Minibinder variants against the Mycobacterium tuberculosis ATP synthase epsilon chain

A phenylalanine on a beta strand was the landmark of this site on the ATP synthase epsilon chain of Mycobacterium tuberculosis, and a 74-residue minibinder was modelled over it. All structures and outcomes described here came from computation, so they are plausible predictions that no measurement has checked.

Target sequence: AELNVEIVAVDRNIWSGTAKFLFTRTTVGEIGILPRHIPLVAQLVDDAMVRVEREGEKDLRIAVDGGFLSVTEEGVSILAESAEFESEIDEAAAKQDSESDDPRIAARGRARLRAVGAID

Starting binder sequence: MDLMRIAKILFQAERAARESRDEEEFVEKARKVVRKEKASAEELKEVGRFNPGLLRTLGRASDSEEFKEFVRNQ

The predicted pose of the binder on its target:
């Protein structure tokens, strides 16, 4: 069985496709979504990373700045204010941001560092 | 239903909330969002499903009687 995934940001469609599993952190805890997961809506933490595991392919790792997760019978959707693939992230810039005294910039920095695997 | 449109409406409304000093300013900014995006009642209900905290303001902001009634019944 496969999970339909759609990840959209305000300014672009980030990714859609099928996956075996989606993992992220919500304000009420970490969550893993398998095919046929029960319906839910949750808000992602402000420094969230979304991991999409696919059959025979490298995991997608996506930093999300401001996001919501929705699971329905049709699959799982992520709505984000902005989002970036691991491959789009400048790790040095993310580290600088994570040290900012602005909480929104710092959270975005941490999400990007999680996406590149620099922090958990 | 177009998830990118829902995201545009949702995050613009959330920004309006963060940038407003009081409820009346928030309602006026939310009204601009609803009108700019030409948000339908169905789209506003979906935004409210993601963030129920926006429903009261969006109800005041929308010209849709259908949506206003939906909000009143929540």
């Amino acid at each position: 069985a496969e999970l339909n995934v759609e990840i959209v940001a305000v300014d672009r469609n980030i990714w859609s496709g099928t996956a075996k599993f989606l993992f992220t952190r919500t304000t009420v805890g970490e969550i893993g979504i398998l095919p046929r997961h029960i319906p839910l809506v949750a808000q992602l933490v402000d420094d969230a990373m979304v991991r999409v595991e696919r059959e025979g392919e490298k995991d997608l790792r996506i930093a999300v700045d401001g996001g919501f997760l929705s699971v329905t019978e049709e699959g799982v959707s992520i709505l984000a204010e902005s989002a970036e693939f691991e491959s789009e992230i400048d790790e040095a810039a993310a580290k600088q941001d994570s040290e900012s005294d602005d909480p929104r910039i710092a959270a975005r920095g941490r999400a990007r560092l999680r996406a590149v695997g620099a922090i958990d | 239903m177009d998830l990118m449109r829902i995201a545009k409406i949702l995050f613009q409304a959330e920004r309006a909330a963060r940038e407003s000093r009081d409820e009346e300013e928030f309602v006026e900014k939310a009204r601009k969002v609803v009108r700019k995006e030409k948000a339908s009642a169905e789209e506003l209900k979906e935004v409210g499903r993601f963030n129920p905290g926006l429903l009261r303001t969006l109800g005041r902001a929308s010209d849709s009687e259908e949506f206003k009634e939906f909000v009143r019944n929540q």

That phenylalanine, the target's Phe68, met Leu10, Phe11 and Glu14 from the binder's first helix, Phe50 from its third helix and Asn51 from the following loop. Nearby, target Leu79 lay against binder Leu3, Ile6, Phe11 and Phe50, while target Ser70 formed a hydrogen bond with binder Arg49. Each mutant carried one swap in the binder and was compared with the template, meaning the best design up to that point.

1. The swap p.Met4Arg, in the first helix, was expected to enhance affinity. Methionine had simply rested against target Arg12. Arginine kept that contact, reached target Asn13 and formed hydrogen bonds to the target backbone at Val10 and Asp11. Its guanidinium group can donate hydrogen bonds to backbone carbonyls, as a methionine side chain cannot, which probably explained the gain. This mutant became the template.

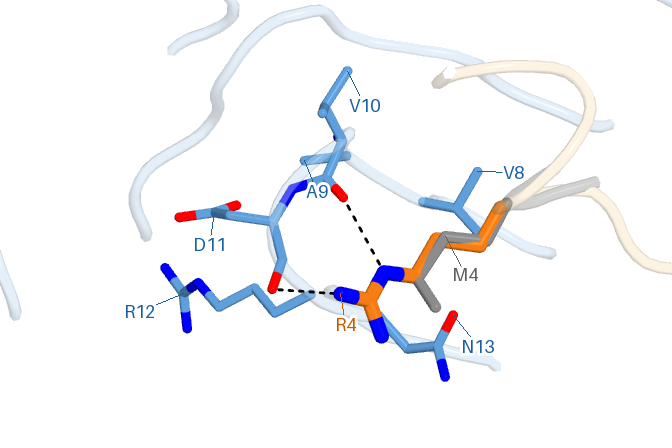
The p.Met4Arg swap beside target residues Val8 to Asn13, with the old side chain in gray, the new one in orange and the target's residues in blue. Each close-up shows one of several predicted models, with close polar atoms joined by dashes; the text counts only contacts that most of the models share.

2. With p.Lys8Leu, one turn along the helix, predicted affinity stayed about the same. Lysine and leucine each only grazed target Val10, so the added hydrophobic surface apparently found little to cover. Elsewhere, binder Arg18 no longer sat close to the like-charged target Arg104, without evident benefit. The template kept Lys8.

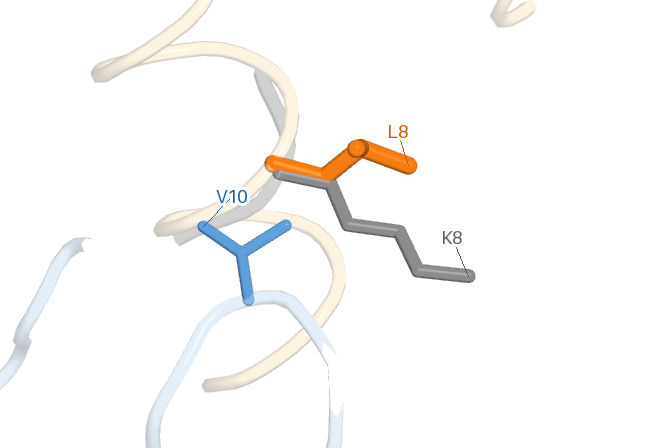
The p.Lys8Leu swap, shown with target Val10.

3. The first-helix swap p.Glu14Ala was expected to leave affinity essentially unchanged. Glutamate had leaned on target Phe68, whereas alanine made no lasting contact with the target. Removing a charge from beside the aromatic ring may have offset the loss of packing. Glu14 stayed in the template.

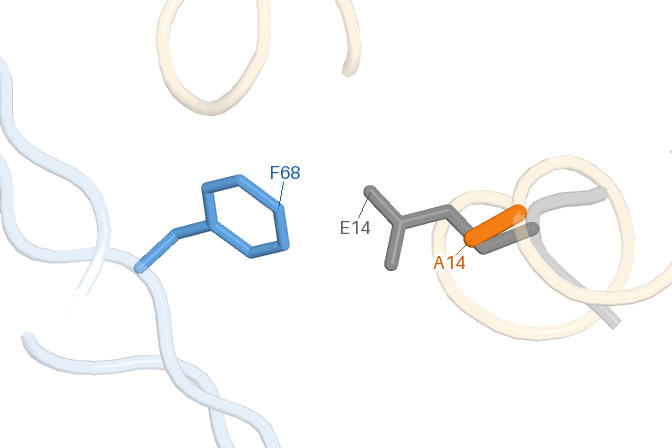
The p.Glu14Ala swap, shown with target Phe68.

4. Enhanced affinity was predicted for p.Ile6Val, also in the first helix. Both residues touched target Leu79, and both are hydrophobic and beta-branched, valine being shorter by one carbon. The smaller group may have fitted more comfortably, but the contacts did not explain the gain. Val6 was carried forward alongside Arg4.

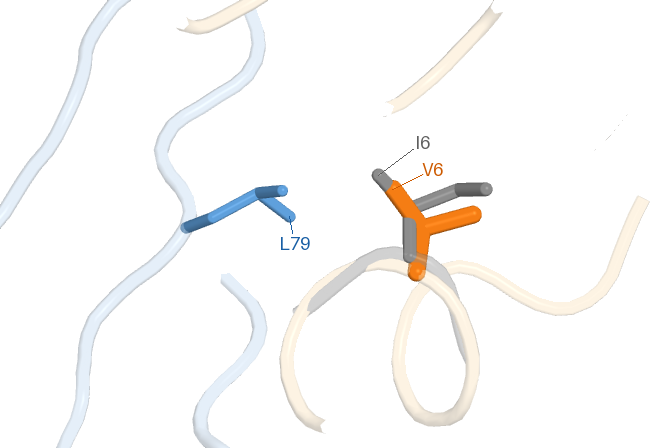
The p.Ile6Val swap next to target Leu79.

5. In a binder loop, p.Ser40Thr made no appreciable difference to expected affinity. Neither serine nor threonine engaged the target in a sustained way. Packing was lost between binder Arg4 and target Asp11 and between binder Pro52 and target Val41, seemingly at little cost. The swap was not retained.

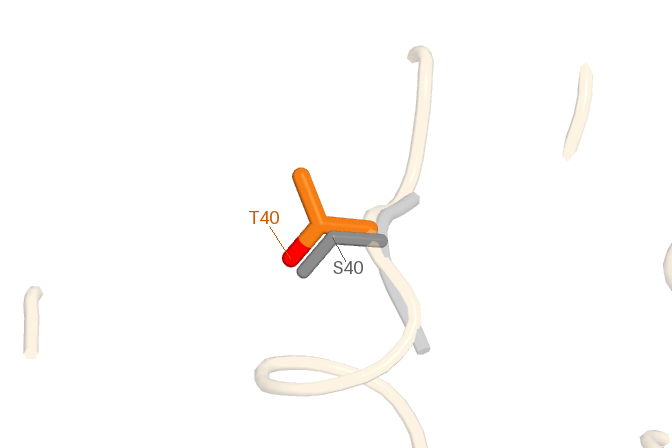
The p.Ser40Thr swap, with no target residue near enough to be drawn.

6. The swap p.Phe50Trp, in the third helix, was expected to reduce affinity slightly. Phenylalanine had nestled among target Phe68, Ser70, Ser77 and Leu79, and tryptophan kept these partners while adding Leu69. Binder Phe11 also reached target Gly67, and binder Arg18 met target Arg104. However, binder Val6, Ala7 and Pro52 parted from target Leu79, Val10 and Val41, respectively. The larger ring may have shifted the binder, trading established packing for less useful contacts. Phe50 was kept.

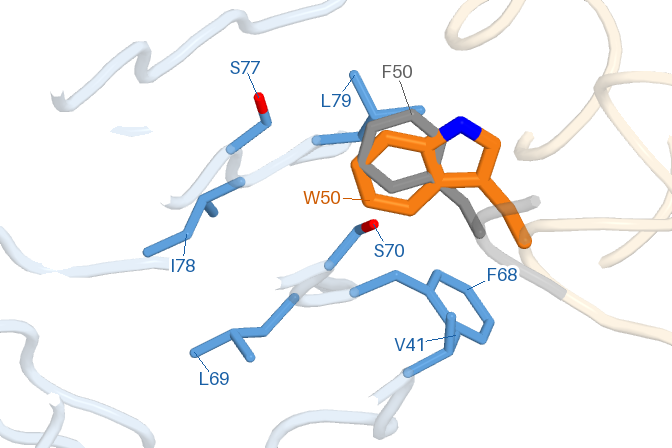
The p.Phe50Trp swap among target Val41, Phe68, Leu69, Ser70, Ser77, Ile78 and Leu79.

7. Predicted affinity held roughly level with p.Lys8Gly in the first helix. In this template lysine lay against target Val10, which glycine scarcely reached. Removing the whole side chain had little effect, suggesting that this contact contributed little, and glycine's usual tendency to loosen helices brought no visible penalty. The template did not change.

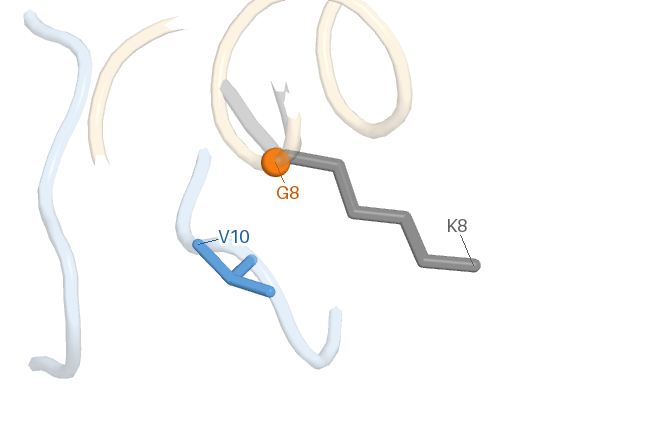
The p.Lys8Gly swap, shown with target Val10.

8. The neighbouring swap p.Ala7Phe was expected to reduce affinity sharply. Alanine had tucked its methyl group against target Val10 and Leu79. With phenylalanine there, the binder could not be placed reliably on the target, so no new contacts could be described. The likeliest reading was that the first helix approached the target too closely here to admit an aromatic ring. Ala7 remained.

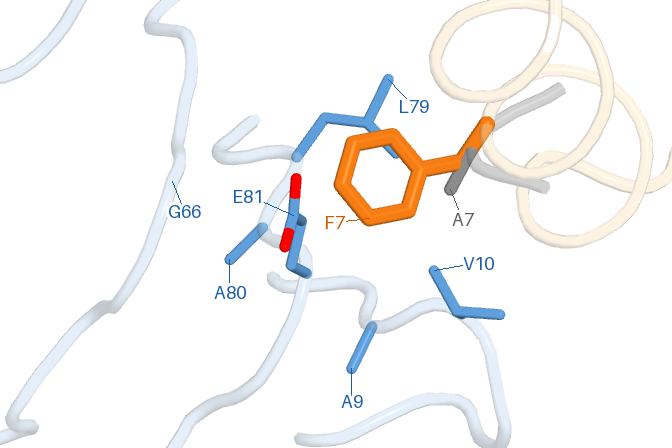
The p.Ala7Phe swap with target Ala9, Val10, Gly66, Leu79, Ala80 and Glu81.

9. For p.Arg49Lys, in the third helix, no real change in affinity was expected. Arginine had formed a hydrogen bond to target Ser70 and lain against both Ser70 and Thr72. Lysine lost that packing but made a backbone hydrogen bond to Ser70. Meanwhile, binder Leu10 gained contact with target Leu79, and binder Arg4 lost its packing against target Asp11. Preserving a polar link to Ser70 may have been sufficient. The template kept Arg49.

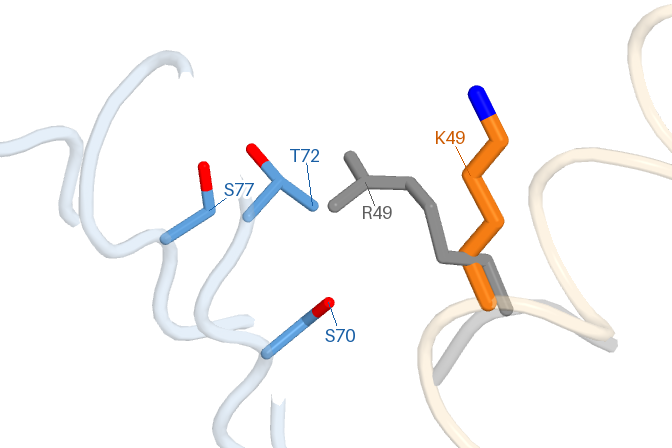
The p.Arg49Lys swap near target Ser70, Thr72 and Ser77.

10. The loop swap p.Ser62Ile was predicted to be about neutral for affinity. Neither residue had a stable partner on the target, so isoleucine presumably had nothing there to bury itself against. Elsewhere, binder Leu10 met target Leu79 and binder Arg49 gained a backbone hydrogen bond to target Ser70, while binder Arg4 and Pro52 lost packing against target Asp11 and Val41, respectively. The mutant was set aside.

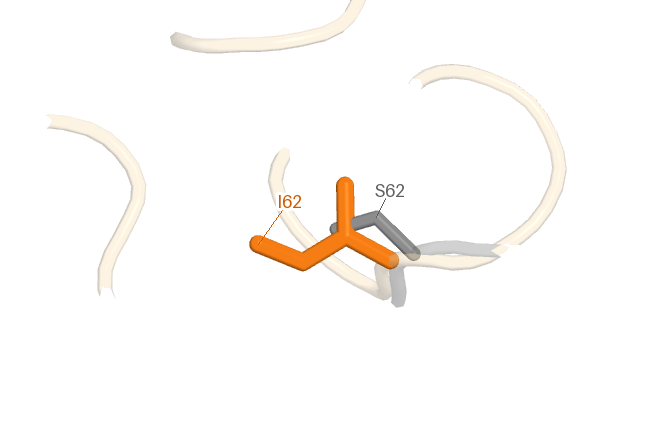
The p.Ser62Ile swap, with no target residue within drawing range.

11. Reduced affinity was expected from p.Phe50Tyr in the third helix. Tyrosine still sat against target Phe68, Ser70 and Leu79, but a hydrogen bond replaced the packing at Ser77. Binder Leu10 gained target Leu79, while binder Arg15 lost its salt bridge to target Glu81, and binder Arg4 and Pro52 lost packing against target Asp11 and Val41. The new bond may not have repaid the cost of accommodating a hydroxyl and stripping its water. Together with the tryptophan result, this suggested a space sized for phenylalanine, which stayed.

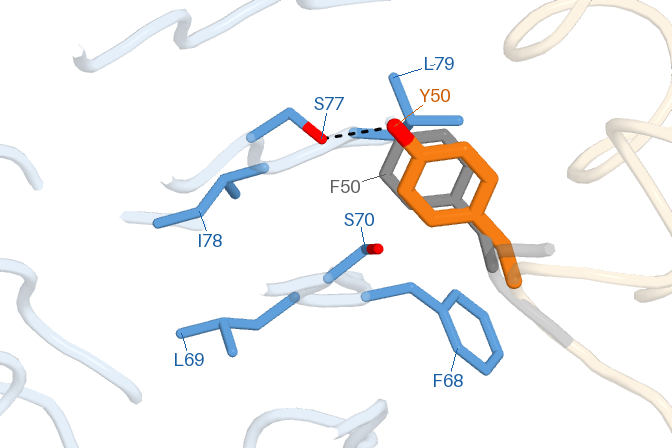
The p.Phe50Tyr swap among target Phe68, Leu69, Ser70, Ser77, Ile78 and Leu79.

12. The first-helix mutant p.Lys8Gln was expected to bind about as well as the template. Glutamine exchanged lysine's packing against target Val10 for a hydrogen bond to that residue's backbone. Binder Arg4 and Pro52 again lost packing against target Asp11 and Val41. A hydrogen bond at the rim of an interface competes with water, which may be why this one brought no net gain. Lys8 was retained.

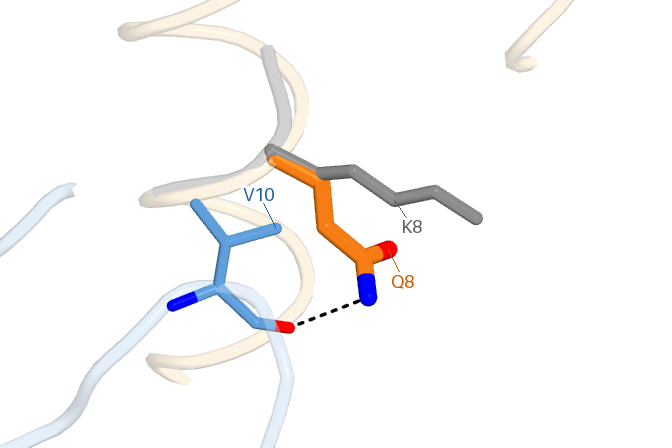
The p.Lys8Gln swap, shown with target Val10.

13. Further along that helix, p.Glu14Val was expected to enhance affinity slightly. Valine touched target Phe68, as glutamate had, and binder Leu10 gained contact with target Leu79, although binder Arg4 lost packing against target Asp11. A nonpolar side chain probably suited the aromatic ring better than a carboxylate did, provided it could reach it. Alanine, on an earlier template, had lost the contact and given no gain. Val14 joined the template.

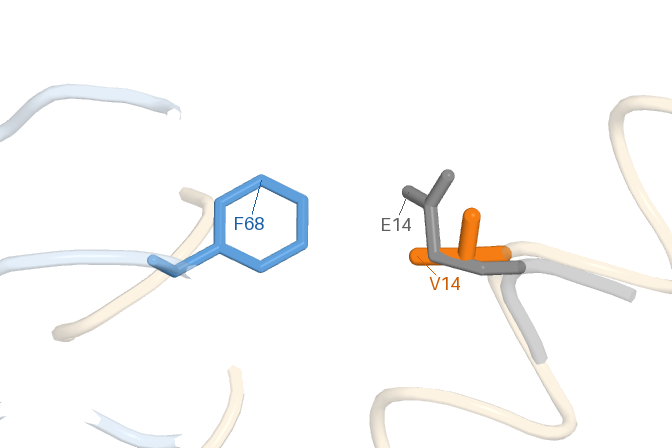
The p.Glu14Val swap next to target Phe68.

14. Expected affinity hardly moved with p.Arg21Lys, in the loop after the first helix. Neither side chain held a contact with the target, and the positive charge was conserved, so the interface probably had little to respond to. Arg21 stayed.

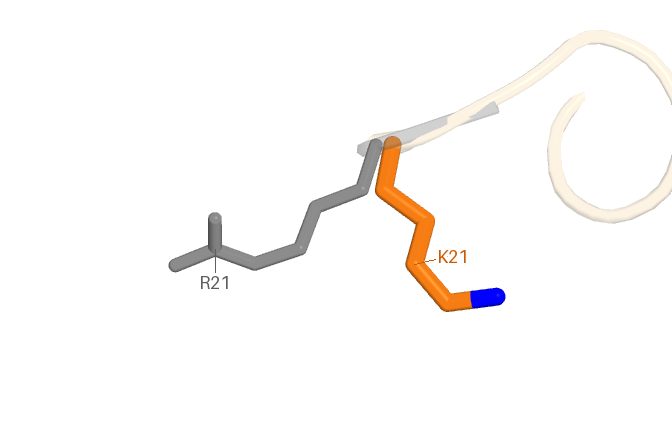
The p.Arg21Lys swap, with no target residue close enough to appear.

15. Near the start of the first helix, p.Arg4Asp was expected to reduce affinity greatly. In this template arginine lay along target Val8, Arg12 and Asn13 and formed a hydrogen bond to the backbone of Asp11. Aspartate only brushed target Val8, Ala9, Arg12 and Asn13. Although an acid might seem a natural partner for target Arg12, this one was short and could not donate a side-chain hydrogen bond. The order of arginine, then methionine, then probably aspartate suggested that reach and backbone bonding mattered more than pairing charges with Arg12. Arg4 was kept.

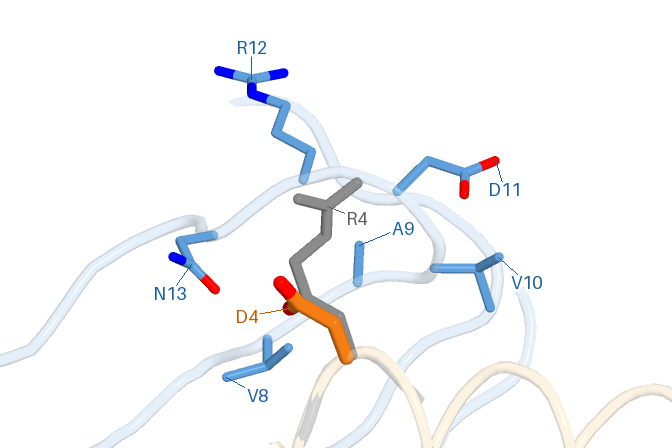
The p.Arg4Asp swap beside target residues Val8 to Asn13.

16. The swap p.Lys8Ile, in the first helix, left predicted affinity much as it was. Isoleucine made only glancing contact with target Val10, where lysine had rested, and binder Arg4 regained packing against target Asp11. As with leucine, glycine and glutamine, the result implied a position indifferent to side-chain chemistry. The swap was not carried forward.

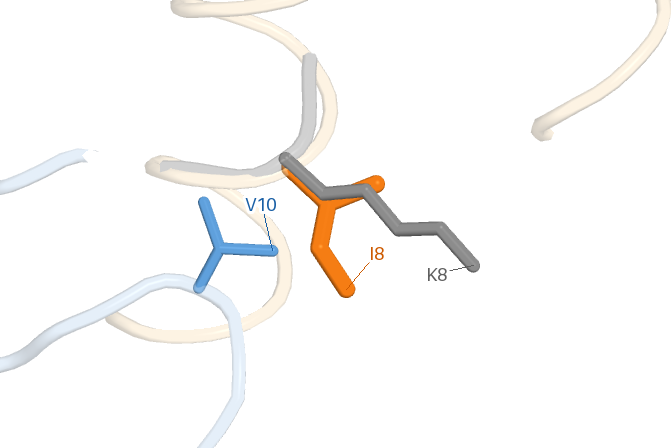
The p.Lys8Ile swap, shown with target Val10.

The best design in the series combined p.Met4Arg, p.Ile6Val and p.Glu14Val. Its interface was modelled with confidence, and it was expected to have much higher affinity than the starting binder.

Final binder sequence: MDLRRVAKILFQAVRAARESRDEEEFVEKARKVVRKEKASAEELKEVGRFNPGLLRTLGRASDSEEFKEFVRNQ

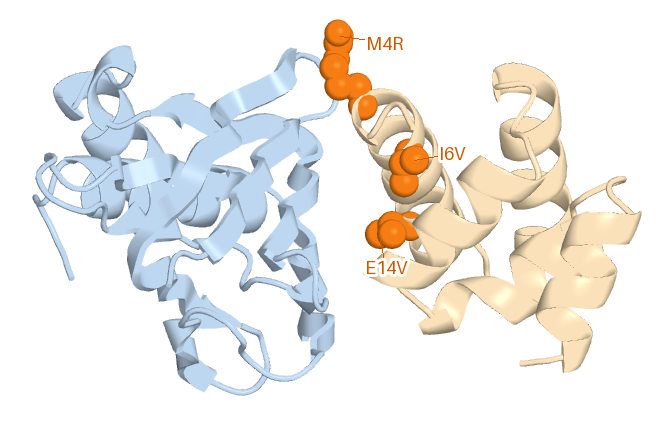
The whole final complex, with the target in pale blue, the binder in pale orange and the side chains that differ from the start as orange spheres.

Overall, the predictions favored a close-fitting hydrophobic face over target Phe68, Leu79 and Val10. Binder Phe11 spanned these residues and extended to target Gly66, Ala80 and Glu81, with binder Leu3, Leu10 and Asn51 adding contacts around it and binder Arg15 forming a salt bridge to target Glu81. None of those binder positions was varied, so their importance was inferred from contacts alone.

Among the binder positions tested, the predictions favored a long hydrogen-bond donor, arginine, at position 4 to reach the target backbone near Asp11. They also favored valine over isoleucine at 6, a small alanine at 7, phenylalanine at 50 and, by a slight margin, nonpolar valine at 14. Either arginine or lysine served at 49 opposite target Ser70, while the swaps tried at 8, 21, 40 and 62 made little difference. The choices to avoid were chiefly a bulky ring at 7 and a short acid at 4, followed by tyrosine and, more mildly, tryptophan at 50.